The target was an HTH arsR-type domain-containing protein from Alphaproteobacteria.

Target sequence: MALADPQGAAALGARAEQVAAVLTELSNPRRLMILCLLAEGERSVGALQDALGLGQSALSQHLARLRSAGMVATRRDGTSVHYRIADPETAKVMMALHDVFCGPESAA

Starting nanobody, numbered sequentially along the chain: QVQLVESGGGLVQAGGSLKVSCAASGRAFRTYSMAWFRQAPGKEREFVSGINRDGTTYYADSVKGRFTISRDNTKNTVSLQMDSLKPEDTAVYYCAAYLHADYYIDEPEFYLYWGQGTQVTVSS

Folding the sequences together gives this model.
Amino acid sequence: MALADPQGAAALGARAEQVAAVLTELSNPRRLMILCLLAEGERSVGALQDALGLGQSALSQHLARLRSAGMVATRRDGTSVHYRIADPETAKVMMALHDVFCGPESAA
Amino acid sequence: QVQLVESGGGLVQAGGSLKVSCAASGRAFRTYSMAWFRQAPGKEREFVSGINRDGTTYYADSVKGRFTISRDNTKNTVSLQMDSLKPEDTAVYYCAAYLHADYYIDEPEFYLYWGQGTQVTVSS
């Protein structure tokens, strides 16, 4: 994206607002961790609790916020509720962040 | 940033075989699900085949039994062996990467990294 180009700058501005909305939800470390796990695959609520060590109430509040923002969706599997990333933009942001912070080269 | 570079495209007679390969930069390759998409002129990009980080493979119905996807985590490559090629397989073949694809493997908008593509042409 060429920032010196007026059309490129305008496109970046609109894109920046969209990205900023996603990053607002990611500004919480717990929501970031939830989305990191979901970027790797669909997970049940129980699996998220186990992997993250989050209390049920805290996890529920974070999931509700992500769901309300359209960033995650649910699927029923018997008595279990499974979460997945629902939004392509969120999925792409999470992959980029995973490469920086969660990849094997970042394990320092 | 991850760089994906396809190679191995070319011209082949119908019924022939061709292998396309995709080299990925960086050591995070093992964490990716990888896929091949293709796009013929005037058509939408379509899913061809995918392989998850755990080695599980997926194929579009139109290529099942003819194409074989594989990955080599030591060389950071994913390959697509294409046998029994048909003229309708003619397309630019794109390599793409995402972290996990067990429910969106065939949706191109979920893939962050894309190669430039390699042309495969199957003559009748």

All structures and binding effects described here were computed, and none was measured.

The first trial, Arg27Ser+Tyr98Val+Leu99Ile, seemed to hurt predicted binding. In the starting binder, Arg27 in CDR1 had rested on target Glu105, while in CDR3 Tyr98 had met target Ala91 and Met95, and Leu99 target Ala39, Met95 and His98. The variant could not be placed reliably on the target. Beta-branched side chains may have fitted this helical surface poorly, but no swap was tested alone. The starting design remained the template.

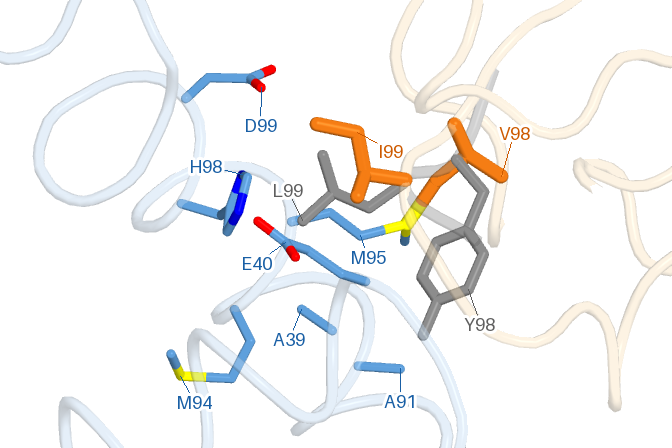
Leu99Ile and Tyr98Val near target Ala39, Ala91, Met95 and His98, with old side chains in gray, new ones in orange and target residues in blue. In every panel, a dashed line is a polar contact in that particular model; the text goes by what most predictions agree on, which may be fewer bonds.

Thr31Asp+Tyr98Met+Phe110Trp was predicted to strengthen binding. In CDR1, residue 31 traded its contact with target Pro104 for a hydrogen bond and packing with target His98, a suitable partner for a carboxylate. In CDR3, Trp110 covered target Ala86, Asp87, Pro88 and Ala91 as phenylalanine had, and its larger ring also reached Ile85. Met98 only grazed target Met95. Binder Glu109 gained a backbone hydrogen bond to target Lys92, while binder Leu99 and His100 lost target Ala39 and Gly41, respectively. All three swaps entered the template.

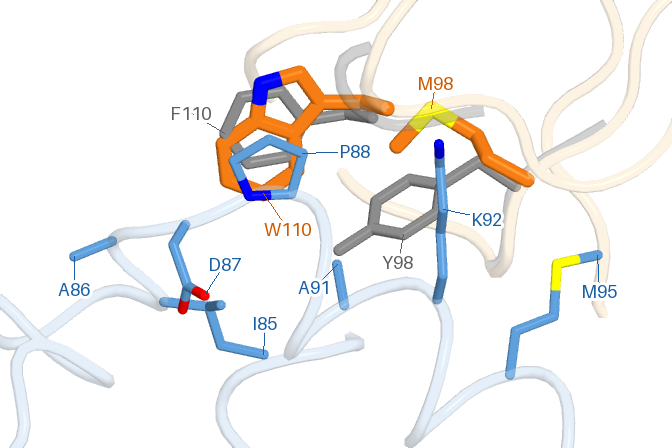
Phe110Trp and Tyr98Met beside target Ile85 to Pro88, Ala91 and Met95.

The Asp54Gly variant performed on par with the template in the predictions. Neither residue at this CDR2 position made steady contact with the target. Elsewhere, binder Leu99 regained target Ala39 and binder Tyr103 lost a hydrogen bond to the target Ile85 backbone. The swap was not kept.

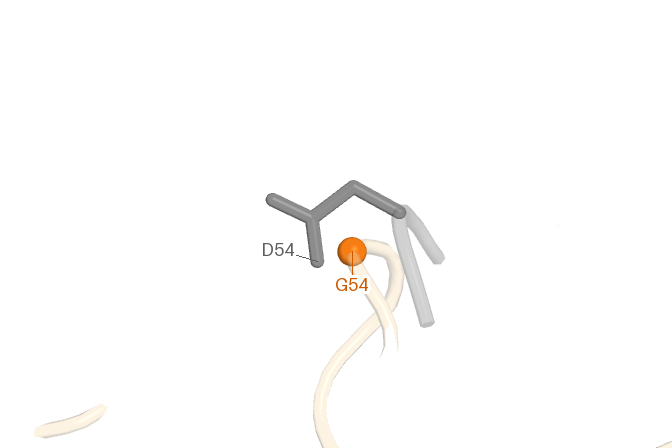
Asp54Gly, with no target residue close enough to be drawn.

Arg30Leu+Asp102Asn seemed not to matter for predicted binding. Binder Arg30 had lain against target Pro104 and binder Asp102 had brushed target Gly41, and neither replacement held a contact. Both interactions appeared dispensable, and the template was unchanged.

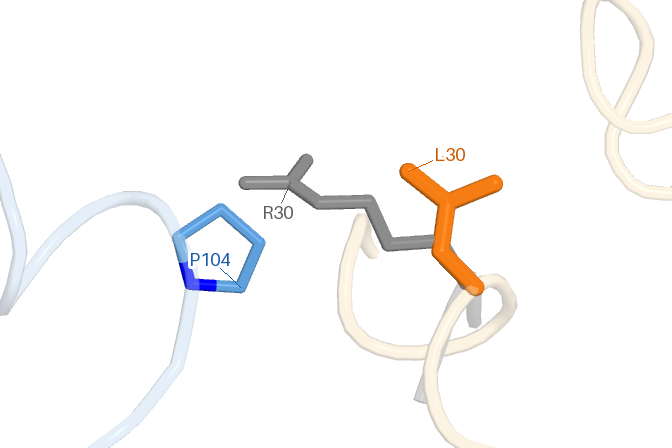
Arg30Leu near target Pro104.

Arg53Lys left computed binding essentially unchanged. Arg53 in CDR2 had formed a salt bridge with target Glu40 in the starting design, but hardly reached it in the template. Lysine kept the charge without any steady contact, so there was probably little to lose. Arg53 stayed.

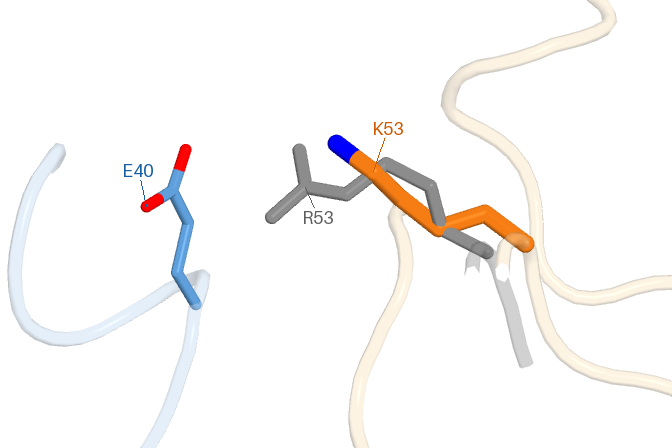
Arg53Lys near target Glu40.

The Trp110Phe variant was predicted to perform far worse than the template. Binder Trp110 had spanned target Ile85 to Pro88 and Ala91, and with phenylalanine restored, no dependable binding arrangement emerged. This single reversion showed that the template relied on tryptophan, plausibly for its broader ring surface, although phenylalanine had supported a complex in the starting sequence. Trp110 was retained.

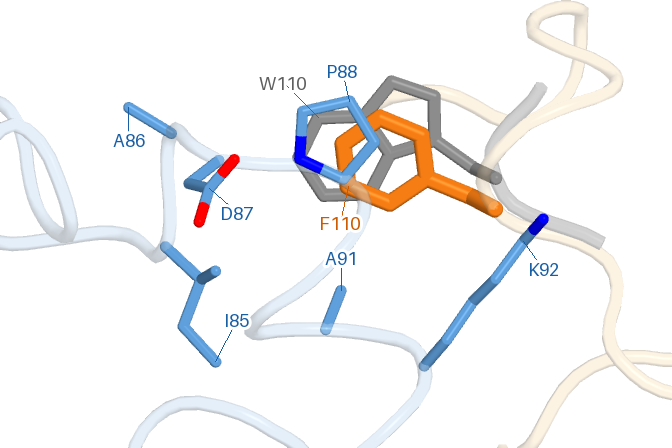
Trp110Phe beside target Ile85 to Pro88, Ala91 and Lys92.

His100Leu seemed to help predicted binding greatly. In CDR3, His100 had leaned on target Glu40 and hydrogen-bonded to its backbone, whereas leucine settled against target Ala39 and Ala91. Binder Leu99 picked up target Ala39 and Met94, and binder Ala101 formed a backbone-to-backbone hydrogen bond with target Ala39, though binder Glu109 left target Pro88. An aliphatic side chain apparently suited the small nonpolar patch between the alanines and seated the neighboring loop better. Leu100 joined the template.

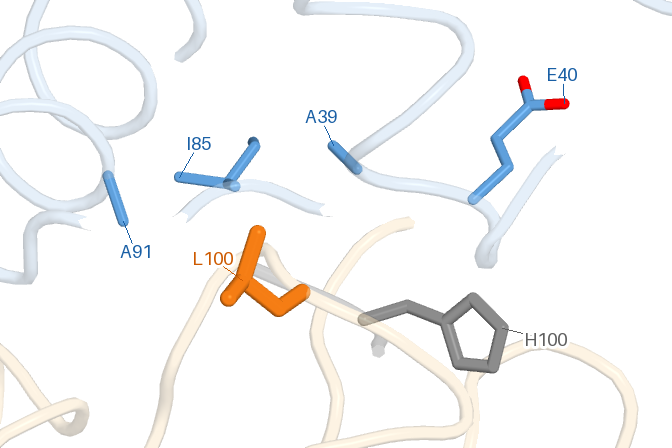
His100Leu among target Ala39, Glu40, Ile85 and Ala91.

Arg27Tyr+Leu99Phe+Leu100Phe sharply weakened modelled binding. Binder residue 27 moved from target Glu105 to Gly103 and Pro104. Phe99 kept target Ala39, Met95 and His98 but lost Met94, and Phe100 kept target Ala39 but lost Ala91. Binder Tyr103 also came away from target Leu38. Adjacent rigid rings may have been too bulky for the space the leucines occupied, though their effect was not separated from that of Tyr27. The swaps were discarded.

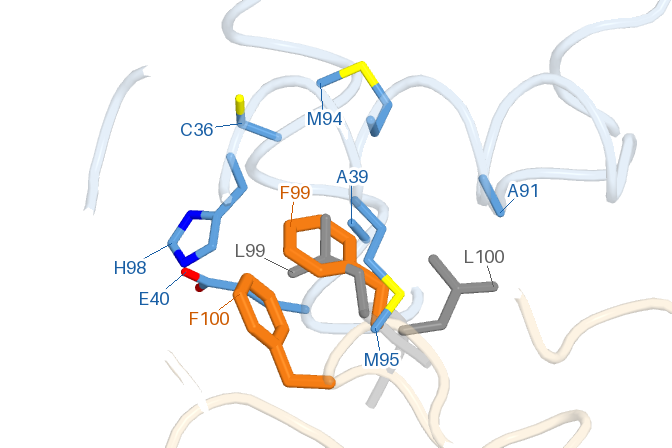
Leu99Phe and Leu100Phe near target Ala39, Ala91, Met94, Met95 and His98.

The Arg27Tyr+Ala28Arg+Leu112Val variant performed worse than the template in the predictions. Binder Tyr27 again lay on target Gly103 and Pro104. Where Ala28 had only skimmed target His98 and Asp99, Arg28 packed against target His98 and Cys102 and hydrogen-bonded to the latter's backbone. In CDR3, Val112 preserved leucine's contacts with target Lys92 and Met95, but binder Glu109 lost its backbone bond to Lys92. The added CDR1 contacts thus brought no net benefit, and the template stood.

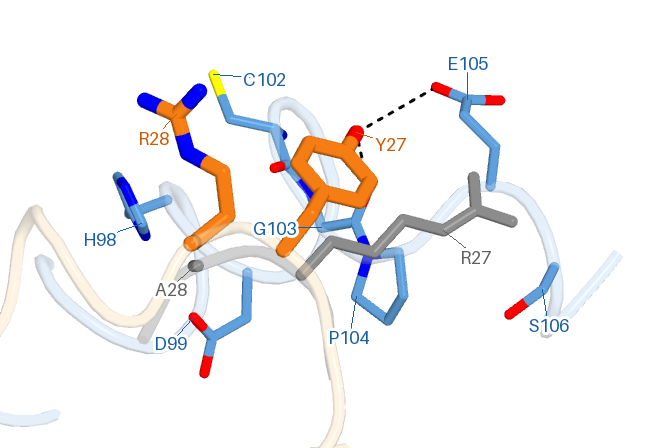
Arg27Tyr and Ala28Arg near target His98, Asp99 and Cys102 to Ser106.

Arg30Ser+Tyr103Ser+Pro108Glu seemed to hurt predicted binding severely. Tyr103 in CDR3 had hydrogen-bonded to the backbone of target Leu38 and Ile85 while packing against Leu38, Gly41, Glu42 and Arg84, and serine kept none of this. Binder residue 30 lost target Pro104, and residue 108 had no steady contact in either form. Since the Pro104 contact had been expendable earlier, losing the tyrosine was the likeliest cause, though replacing proline could also have loosened the loop. None of the swaps was kept.

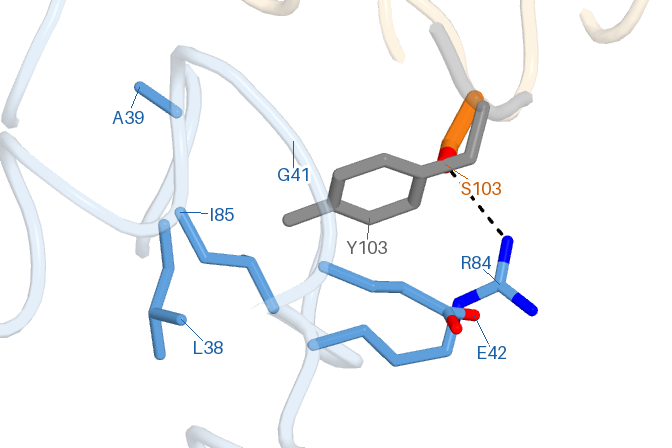
Tyr103Ser near target Leu38, Gly41, Glu42, Arg84 and Ile85.

Leu100His+Tyr103Leu was predicted to weaken binding greatly. Binder His100 shifted from the target alanines to Glu40, and Leu103, lacking both the ring and the hydroxyl, made only slight contact with target Arg84. Binder Leu99 lost target Met94, and binder Ala101 lost its bond to target Ala39 and its packing on Glu40. Either swap could have unseated this part of CDR3, and both were dropped.

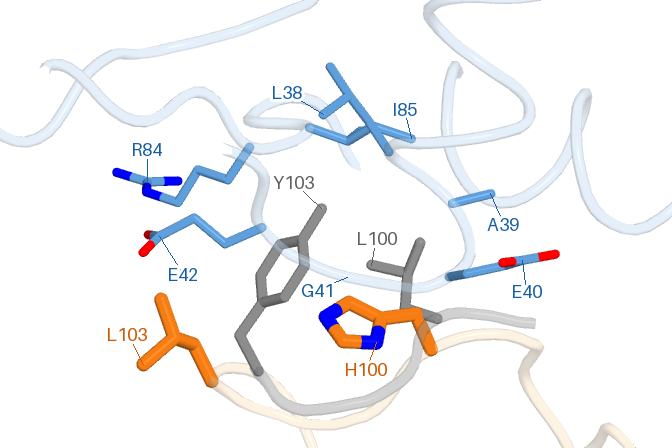
Tyr103Leu and Leu100His beside target Leu38 to Glu42, Arg84 and Ile85.

The Asp31Ser+Leu100His variant was computed to perform far worse than the template. Binder Ser31 lost the hydrogen bond to target His98 and scarcely touched it. His100 lay against target Ala39 and Ile85 but left Ala91, and binder Leu99 and Ala101 suffered the same losses as in the preceding trial. A new hydrogen bond from binder Arg53 to the target Glu40 backbone did not compensate. The result agreed with a preference for Leu100 but left the share of Asp31 unresolved. The template was unchanged.

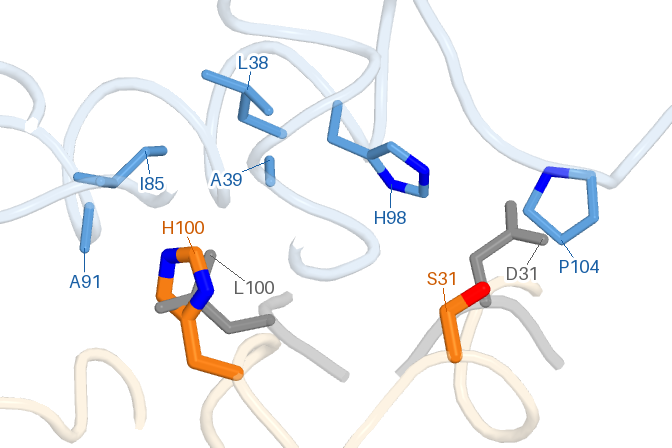
Leu100His and Asp31Ser near target Ala39, Ile85, Ala91 and His98.

Arg30Val+Tyr104Asp+Tyr111Thr seemed to damage predicted binding heavily. Tyr104 in CDR3 had rested on target Arg84 and hydrogen-bonded to the target Ile85 backbone. Binder Arg30 had met target Pro104, and binder Tyr111 had just reached target Lys92. The variant gave no trustworthy complex, so its contacts could not be assessed. Aspartate might have paired with the arginine, but it lacked tyrosine's reach and flat surface. The swaps were set aside.

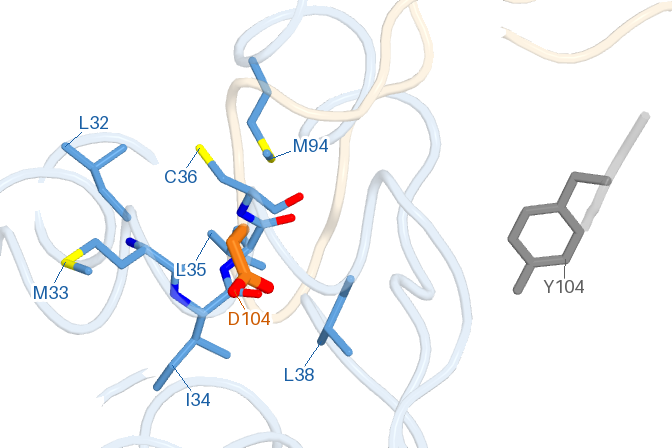
Tyr104Asp in the variant laid onto the template's pose, with target Leu32 to Cys36, Leu38 and Met94.

Arg27Leu+Tyr104Trp strongly weakened modelled binding. The swaps replaced the binder side chains that had contacted target Glu105 and target Arg84 and Ile85, and the binder's position again became uncertain. If residue 104 was responsible, an aromatic ring alone was insufficient, and tyrosine's size or hydroxyl may have mattered. Neither swap was carried forward.

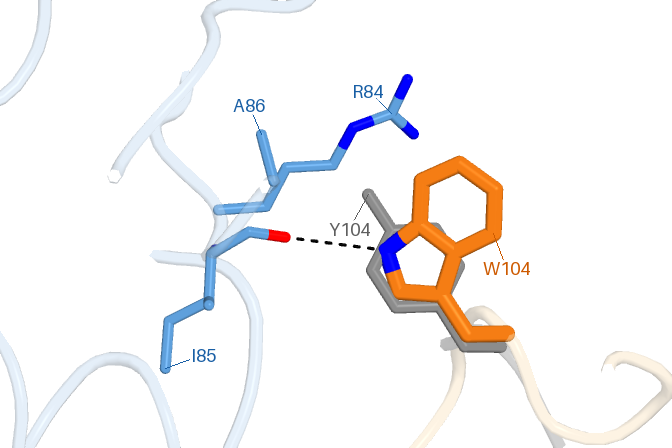
Tyr104Trp beside target Arg84, Ile85 and Ala86.

The Met98Tyr+Leu100His+Trp110Phe variant, which restored the starting CDR3, performed far worse than the template in the predictions. Binder Tyr98 regained target Ala91, but His100 only brushed target Ala39, Glu40 and Gly41, and Phe110 no longer reached target Ile85 or Ala86. Binder Leu99 also lost target Met94. The decline matched the single-swap results at positions 100 and 110 and said little about position 98. The template was retained.

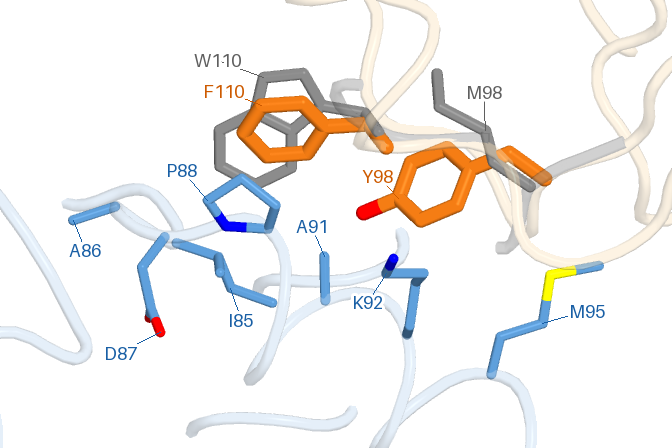
Trp110Phe and Met98Tyr beside target Ile85 to Pro88, Ala91 and Met95.

Arg27Gly+Leu99Met seemed to help predicted binding. Binder residue 27 gave up target Glu105 and sat loosely by Asp99, Gly103 and Pro104, while binder Ala28 gained a backbone hydrogen bond to target Asp99. Glycine's small size and flexibility may have let the CDR1 backbone approach that carboxylate. Binder Met99 held target Met95 and His98 but not Ala39 or Met94. Both swaps entered the template.

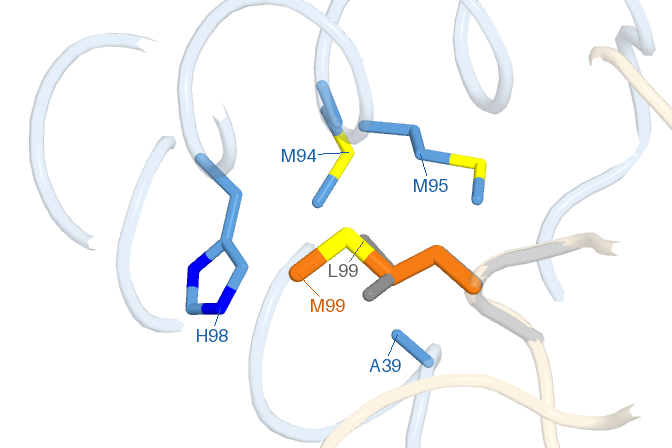
Leu99Met near target Ala39, Met94, Met95 and His98.

Gly27Arg+Asp54Tyr+Met99Leu was predicted to weaken binding. Binder Arg27 packed on target Pro104, Tyr54 grazed target Glu40, and Leu99 recovered target Met94. However, the backbone bond from binder Ala28 to target Asp99 disappeared, as did the packing of binder Tyr113 on that aspartate and of binder Tyr103 on target Leu38. This fitted a role for Gly27 in positioning CDR1, although an effect of Tyr54 could not be excluded. The swaps were not adopted.

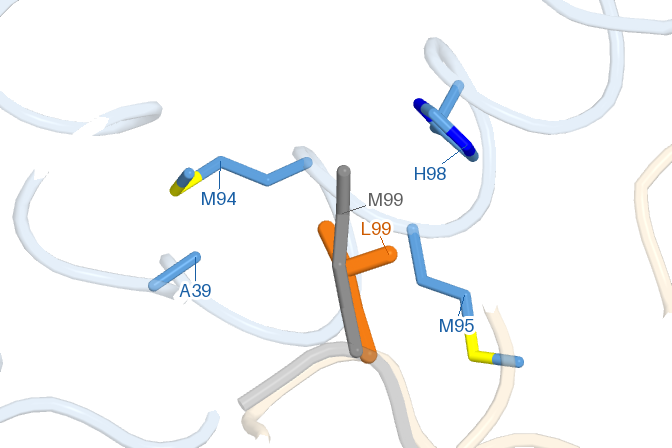
Met99Leu beside target Ala39, Met94, Met95 and His98.

The Asp102Ser+Glu109Asp+Tyr111Met variant was computed to perform far worse than the template. Binder residue 102 still skimmed target Glu40 and Gly41, residue 109 kept its backbone bond to target Lys92, and residue 111 stayed in light contact with that lysine. Binder Tyr103 lost target Leu38, while binder Leu112 gained target Ala96. These small changes did not explain so large a decline. The template stood.

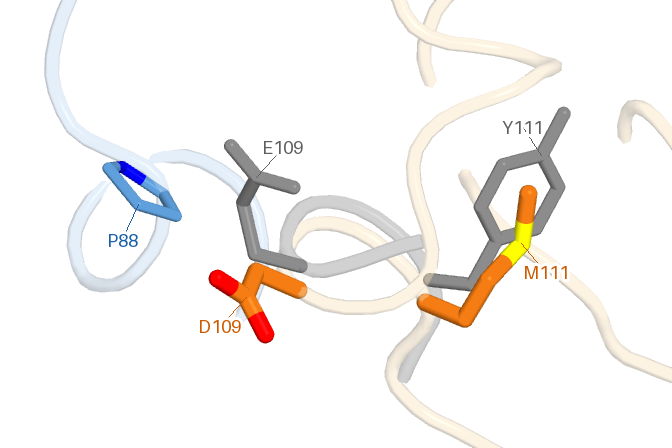
Glu109Asp and Tyr111Met with target Pro88.

Met99Leu alone seemed not to matter for predicted binding. Binder Leu99 added target Ala39 and Met94 to the Met95 and His98 contacts made by methionine, with no evident benefit. The two side chains appeared interchangeable, which pointed to Gly27 as the source of the gain from Arg27Gly+Leu99Met. Met99 was kept.

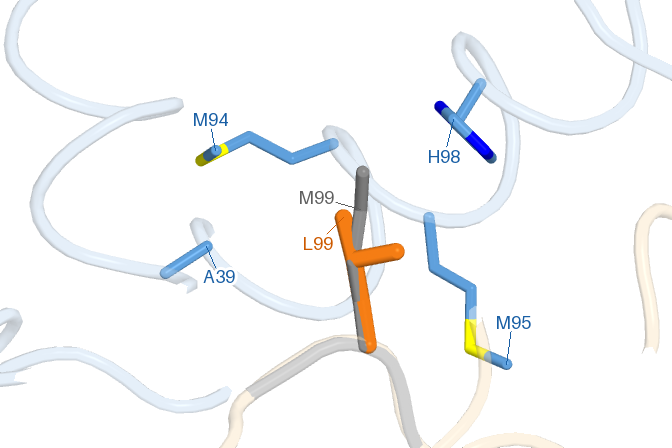
Met99Leu with target Ala39, Met94, Met95 and His98.

The best design carried Arg27Gly+Thr31Asp+Tyr98Met+Leu99Met+His100Leu+Phe110Trp. It was predicted to bind far better than the starting nanobody, with a confidently modelled interface.

Final sequence: QVQLVESGGGLVQAGGSLKVSCAASGGAFRDYSMAWFRQAPGKEREFVSGINRDGTTYYADSVKGRFTISRDNTKNTVSLQMDSLKPEDTAVYYCAAMMLADYYIDEPEWYLYWGQGTQVTVSS

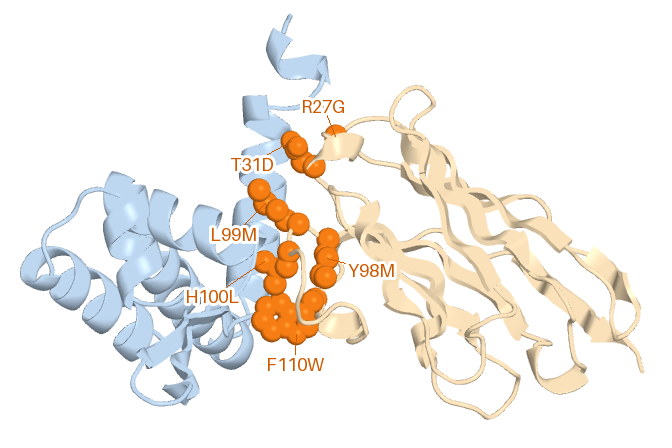
The whole final complex, with the target in pale blue, the binder in pale orange and side chains that differ from the start as orange spheres.

Against this target, the predictions favored an interface carried mainly by CDR3. The clearest preferences were for leucine at binder position 100, between target Ala39 and Ala91, and tryptophan at 110, across target Ile85 to Pro88 and Ala91. Position 99 accepted either leucine or methionine against target Met95 and His98. Tyrosines at 103 and 104, hydrogen-bonded to the target backbone at Leu38 and Ile85, also appeared important, although they were only replaced alongside other swaps. In CDR1, the predictions favored glycine at 27, and the best design paired Asp31 with target His98. Binder Tyr32 and Tyr113, never varied, packed on target Met95 and hydrogen-bonded to target Asp99.

The predictions argued against histidine at binder position 100 and phenylalanine at 110 and, less directly, against paired aromatic rings at 99 and 100, replacing Tyr103 or Tyr104, and changing residues 102, 109 and 111 together. Arg30Leu+Asp102Asn, Arg53Lys and Asp54Gly, all away from the core of the interface, made little predicted difference.